Client: The target is an AsnC family protein from Sphingomonas, possibly just one domain of it.

Its sequence is: MSATNENFMFASPWTSEDCAVLRGLHARETPMPEIARYLGRSQDDVRSKAYELGLSVISFRHSVAA

The starting design, an 86-residue minibinder, is: MSRVEREVRAIVAELRPEILRELRKARSDEEMEDDVGYFVVPMLFRLRAKRRAAGLPVETDPAESEEIFQTFKRLFENIWNEVKGE

Structure prediction before any mutation:
């Protein structure tokens, strides 16, 4: 059970653009549901990618404190 | 130059005052990278609006989408280099 192209071939690949948008919107504290809606992805897909990119729940808490 | 490059250069020129305002506040390359992602959203909105107004297709395939993003990122990074040289 390994990711061989972009998470089992059933999800759209994460492009460089999508990853950049996720980082930028996360840095501006955009709610996860709105990020997912903009990207046309499920919230679970977005949460998984955020975790992979190091944008965890801890990062969200720090963004709120800023 | 390609149509994409021409389109993105024009939009970056329109957004330049706002980009400069934000990049002058940026304290690190990481904050600049966050700003790239933040500005991609209004850039794409303007690009699609301009294509729609010109009667052009607004949809992009993955290769064109990547070209648009990399063009924007390159031009954005050039502005960051200008700011760092101030």
């Amino acid at each position: 059970m390994s990711a061989t192209n972009e998470n089992f071939m059933f999800a759209s690949p994460w492009t460089s653009e999508d990853c950049a948008v996720l980082r930028g919107l996360h840095a501006r504290e955009t709610p996860m549901p709105e990020i997912a809606r903009y990207l046309g992805r499920s919230q679970d897909d977005v949460r998984s990618k955020a975790y992979e990119l190091g944008l965890s729940v801890i990062s969200f808490r720090h963004s709120v404190a800023a | 130059m390609s149509r994409v490059e021409r389109e993105v250069r024009a939009i970056v020129a329109e957004l330049r005052p706002e980009i400069l305002r934000e990049l002058r506040k940026a304290r690190s390359d990481e904050e600049m990278e966050d700003d790239v992602g933040y500005f991609v959203v209004p850039m794409l909105f303007r690009l699609r609006a301009k294509r729609r107004a010109a009667g052009l297709p607004v949809e992009t395939d993955p290769a064109e989408s990547e070209e648009i993003f990399q063009t924007f990122k390159r031009l954005f990074e050039n502005i960051w280099n200008e700011v760092k040289g101030e």

Where do the two meet?

Consultant: On a helical surface of the target, where A20, V21, G24, L25 and A27 lie between the acidic E17 and the basic R28, with S16, R23 and Y38 nearby. All structures and outcomes here are computed predictions, not laboratory measurements.

In the starting binder, E22 in helix 1 and D35 in helix 2 form salt bridges with target R28. Also in helix 2, D34 rests against target A27, Y38 against R28, V40 against V21, V41 against V21 and the target's own Y38, and L44 against E17. From helix 3, F69 covers target S16, E17 and A20.

Client: What happens with E59K, I79L and G85A together?

Consultant: This variant scores above the start and becomes the running best. Binder position 59 is in a loop, and 79 and 85 are in helix 3. None keeps a lasting contact with the target before or after, so the contacts don't explain the gain, and no single swap can take the credit.

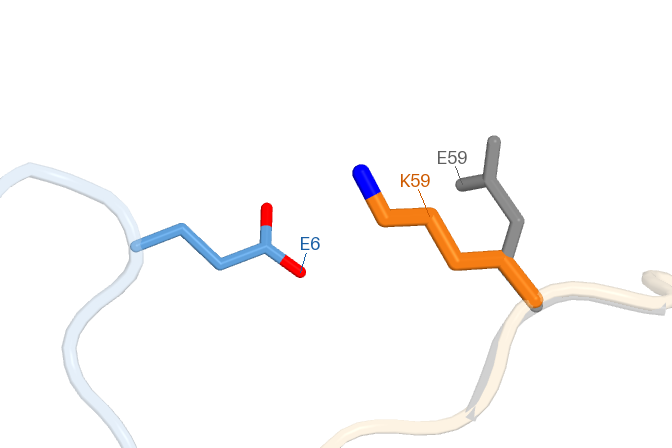
E59K near target E6, with the old binder overlaid on the new pose, the old side chain in gray, the new one in orange and the target residue in blue. Dashes in these pictures mark polar contacts in a single prediction; a bond that most other predictions lack is treated as absent in the text.

Client: How about Y38I in the binder's helix 2?

Consultant: It ranks lower than the running best. Isoleucine still lies against target G24 and R28, as tyrosine does, but binder D35 loses its salt bridge to R28. The aromatic ring may help hold the arginine where D35 can reach it.

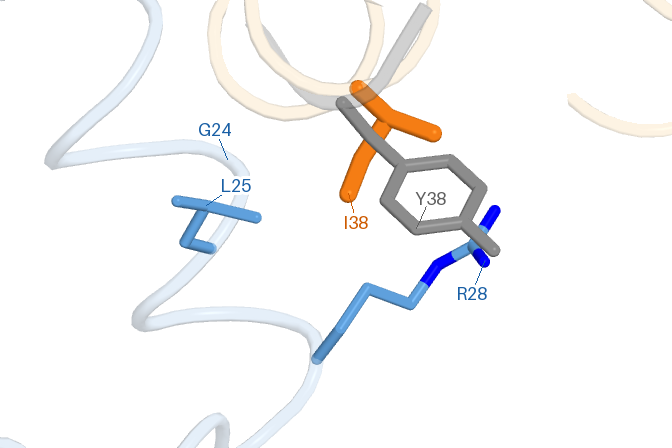
Binder swap Y38I beside target G24, L25 and R28.

Client: And E22K in helix 1?

Consultant: That is predicted to be severely damaging. Glutamate pairs with target R28, whereas the lysine variant has no reliable placement on the target. Putting one positive charge opposite another is the likely cause.

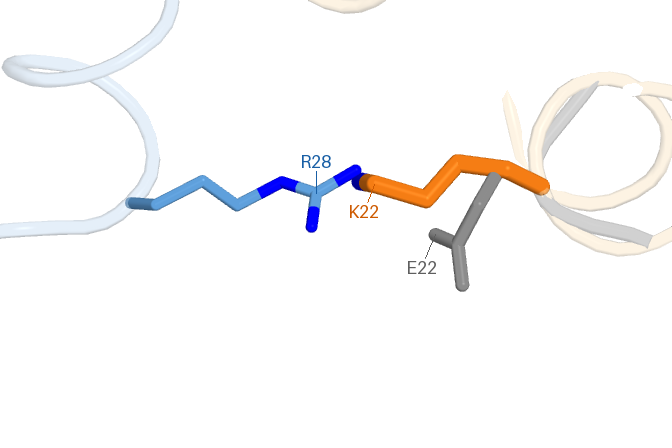
E22K overlaid on the earlier design's pose, with target R28.

Client: What does L44H do in helix 2?

Consultant: It is predicted to bind better, and it joins the running best. The leucine by now only grazes target E17 and Y38, while histidine sits against E17 and forms a hydrogen bond with it. A polar partner for that carboxylate seems to outweigh the loss of binder V41's packing against target V21.

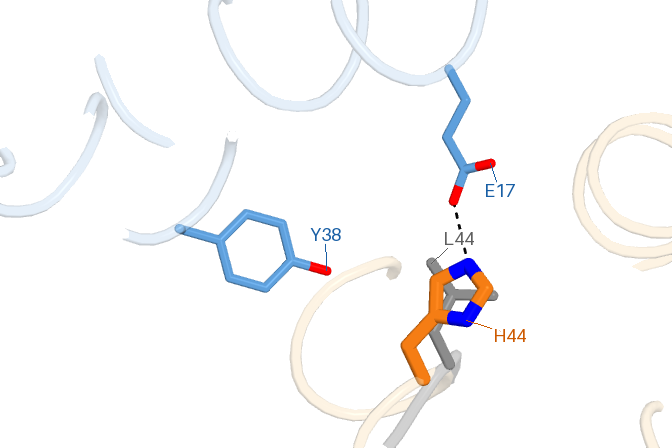
L44H with target E17 and Y38.

Client: What about E66K in helix 3?

Consultant: It scores far below the running best. The glutamate only brushes target S16, yet with lysine the complex cannot be modelled with confidence. So light a contact doesn't explain the drop, though the charge reversal may matter over a longer range.

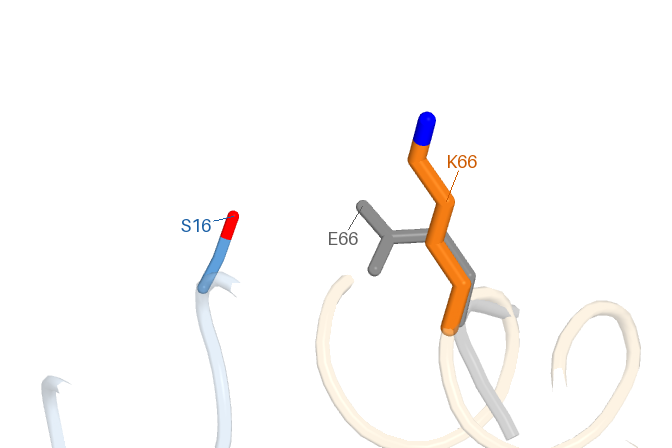
E66K overlaid on the earlier design's pose, with target S16.

Client: How does G37S in helix 2 fare?

Consultant: It ranks much lower. Glycine lightly meets target A20, V21 and G24; serine skims A20, R23 and G24, and the binder shifts. Binder Y38 gains a backbone hydrogen bond to target R28, and binder V40 and V41 gain packing against A20 and G24, respectively. But both salt bridges to R28 disappear, as does binder D34's contact with A27. Even a small side chain appears to push the helices out of register.

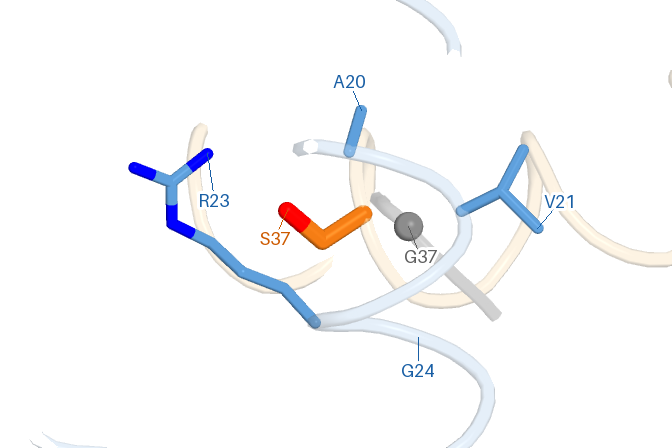
G37S among target A20, V21, R23 and G24.

Client: And F69N in helix 3?

Consultant: Predicted binding is far worse. Phenylalanine spreads across target S16, E17 and A20, and with asparagine no dependable arrangement emerges. A small polar amide probably cannot replace the ring's broad packing surface.

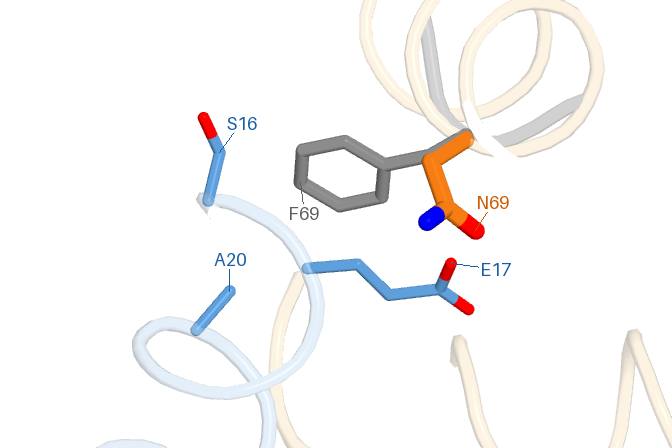
F69N overlaid on the earlier design's pose, with target S16, E17 and A20.

Client: What if the binder's helix 2 takes G37M, Y38H and V40M at once?

Consultant: The combination is predicted to be highly damaging. In the running best, G37 lies close to the target helix, Y38 leans on target G24 and R28, and V40 on E17 and V21. The variant's position on the target is uncertain. Crowding at 37 would fit the serine result, but the three effects cannot be separated.

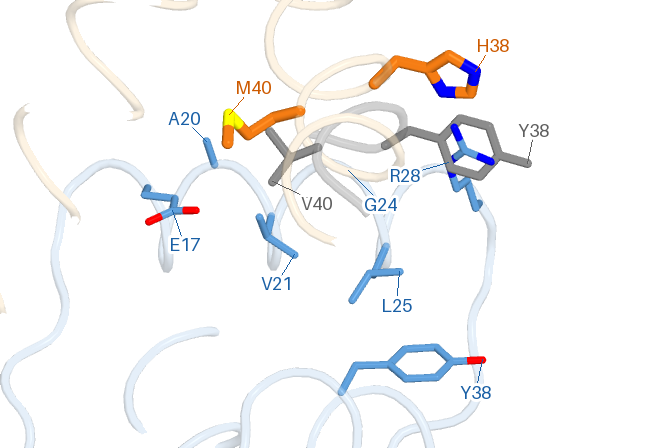
Binder swaps V40M and Y38H with target E17, A20, V21, G24, L25, R28 and Y38.

Client: What comes of D35Q in helix 2?

Consultant: It scores well below the running best, a large loss. Aspartate's salt bridge with target R28 becomes a hydrogen bond from a neutral glutamine. Since the residues still meet, the missing charge is the probable cause, although the added length may contribute.

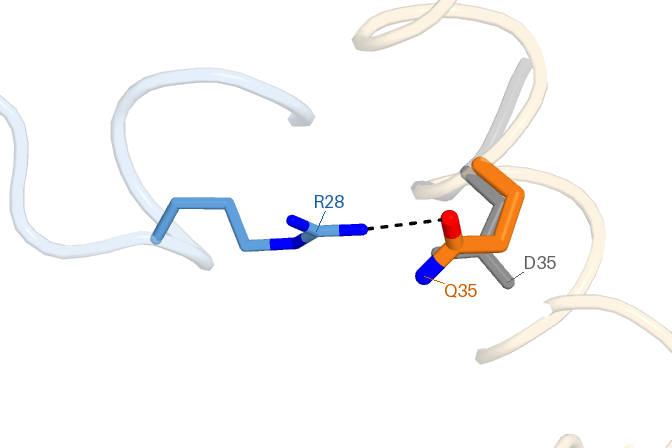
D35Q with target R28.

Client: How about binder Y38E and H44R in helix 2, with S65Y in helix 3?

Consultant: Together they rank far lower. Binder E38 stays against target R28 and adds a salt bridge to it, but lacks tyrosine's contact with G24. R44 forms a salt bridge with target E17 in place of histidine's hydrogen bond and packing, and Y65 presses against E17, which serine only grazes. Meanwhile, binder D35 loses its bridge to R28, perhaps through competition from E38. No one swap can be blamed, but new salt bridges clearly don't guarantee a higher rank.

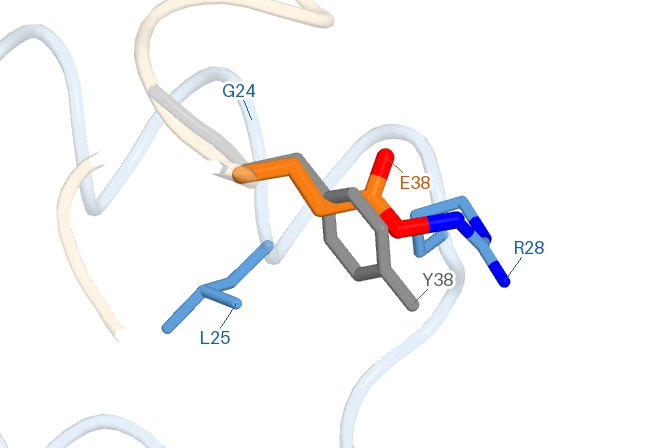
Binder swap Y38E beside target G24, L25 and R28.

Client: What does E22Q do in helix 1?

Consultant: It is predicted to bind worse. The salt bridge to target R28 dwindles to a glancing contact. Glutamine has nearly the same shape as glutamate, which points to charge as the useful feature.

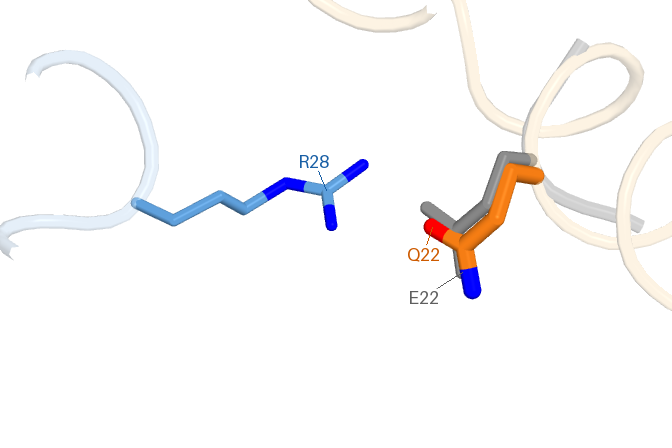
E22Q with target R28.

Client: And V41D in helix 2?

Consultant: This one scores below the running best. Valine nestles against target L25 and Y38. Aspartate keeps contact with that tyrosine and adds a hydrogen bond to it, but loses L25. The bond probably doesn't repay the lost hydrophobic packing and the cost of partly burying a charge.

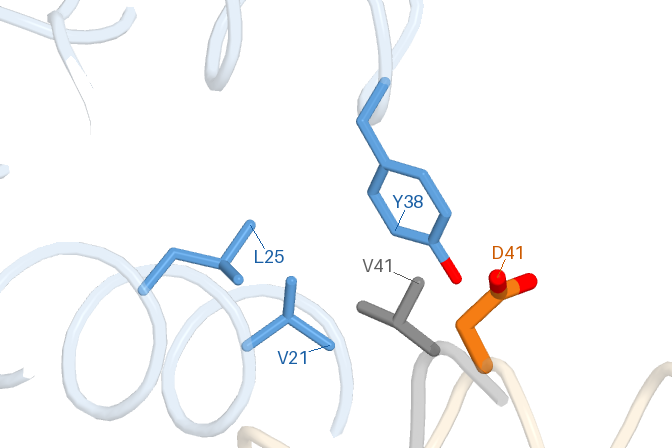
V41D with target V21, L25 and Y38.

Client: What about its neighbour, with V40Y?

Consultant: That swap is predicted to be very damaging. Tyrosine keeps valine's contacts with target E17 and V21 and adds a hydrogen bond to E17, while binder V41 regains V21. However, binder H44 loses its own hydrogen bond to E17. The larger ring may displace a better-placed partner.

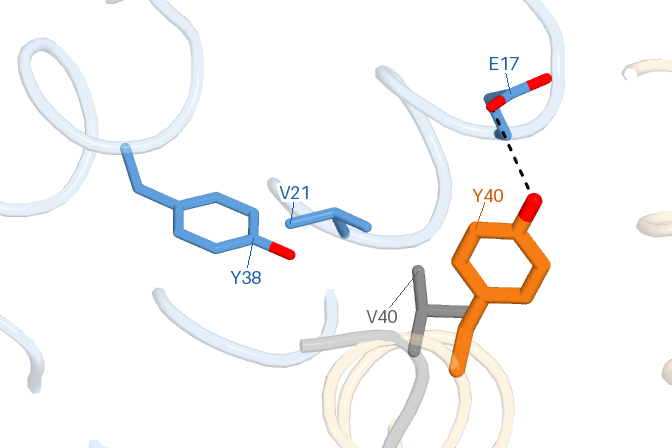
V40Y with target E17, V21 and Y38.

Client: How does E22D in helix 1 do?

Consultant: It is predicted to be advantageous and is carried forward in the running best. Both acids form a salt bridge with target R28, so the contacts alone don't explain the gain. Aspartate is shorter and may give up less freedom of movement when it pairs.

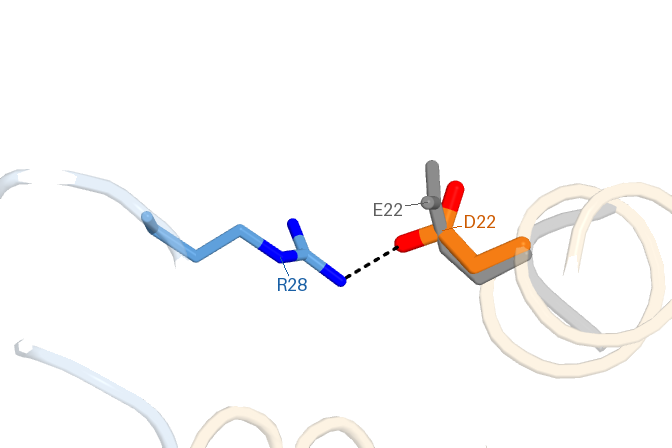
E22D with target R28.

Client: What happens with G37W in helix 2?

Consultant: The variant ranks far lower. Where glycine allows a close approach to target A20, V21 and G24, tryptophan leaves the binder without a credible docked position. As with serine, lack of room is the likely reason.

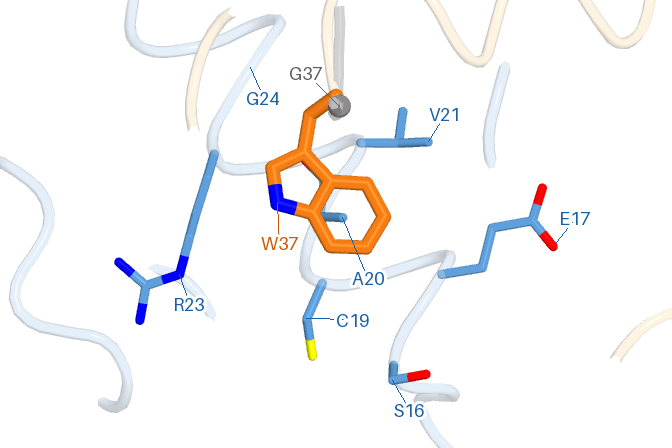
G37W overlaid on the earlier design's pose, with target residues including A20, V21 and G24.

Client: And F69L in helix 3?

Consultant: It is predicted to bind much worse. Without the ring over target S16, E17 and A20, the binder cannot be placed reliably. Leucine is hydrophobic too, so this result and the asparagine one suggest that the position needs phenylalanine's size or flat shape.

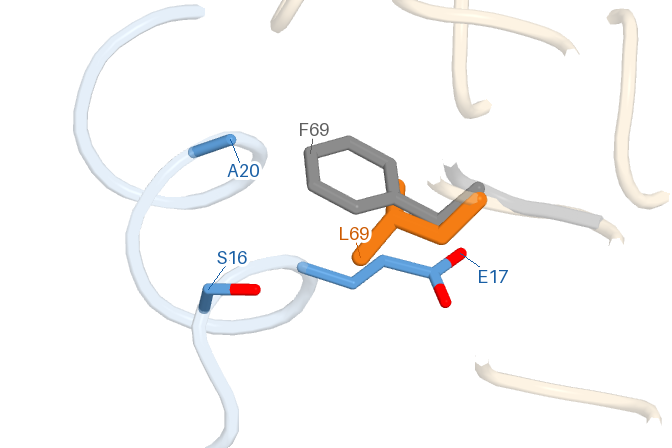
F69L overlaid on the earlier design's pose, with target S16, E17 and A20.

Client: What about D22I in helix 1?

Consultant: It scores far below the running best. Aspartate's salt bridge gives way to a faint contact between isoleucine and target R28. Like the lysine and glutamine variants, this suggests that position 22 needs a negative charge.

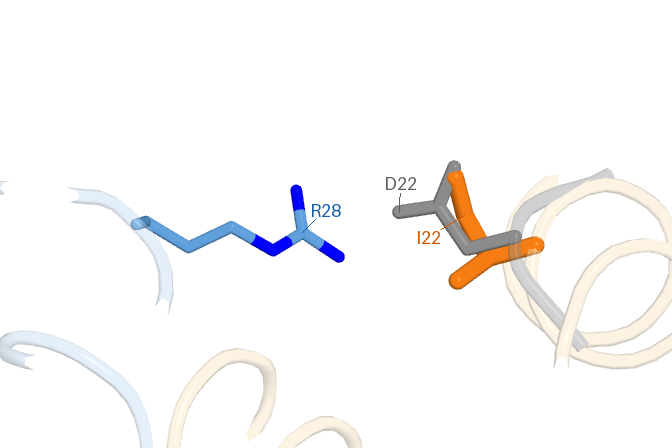
D22I with target R28.

Client: Which design is best overall?

Consultant: The one carrying E22D, L44H, E59K, I79L and G85A. It ranks far higher than the start, and its interface is predicted with confidence.

Its sequence is: MSRVEREVRAIVAELRPEILRDLRKARSDEEMEDDVGYFVVPMHFRLRAKRRAAGLPVKTDPAESEEIFQTFKRLFENLWNEVKAE

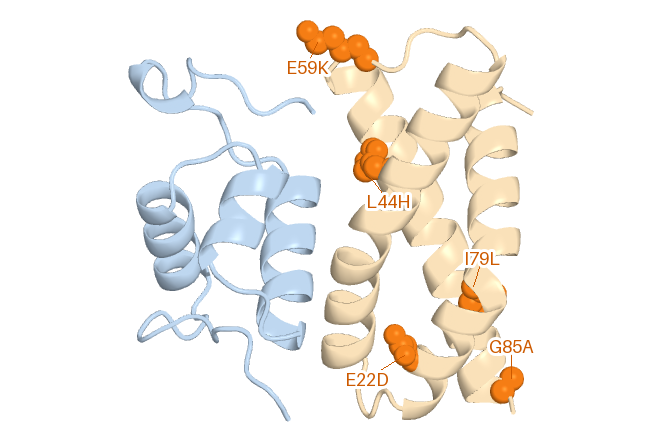
The whole final complex, with the target in pale blue, the binder in pale orange and the side chains that differ from the start as orange spheres.

Client: So what does this target want from a binder?

Consultant: The predictions favor acids at binder positions 22 and 35, both paired with target R28, with aspartate preferred over glutamate at 22. Beside them, binder Y38 lies over target G24 and R28, and binder D34 rests on A27.

In the middle of the site, they favor glycine at binder position 37, where the helices come close, and compact hydrophobic valines at 40 and 41, the first against target E17 and V21 and the second against target L25 and Y38. At the other end, they favor histidine at 44 to hydrogen-bond with target E17, and phenylalanine at 69 to cover S16, E17 and A20.

They argue against neutralizing or reversing the charges facing R28, adding a side chain at 37, replacing the binder's tyrosine at 38, or introducing a bulky ring at 40, an acid at 41, lysine at 66 or a smaller residue at 69. Above all, they disfavor gaining a new contact at the cost of the existing salt bridges to target R28 or the histidine's hydrogen bond to target E17.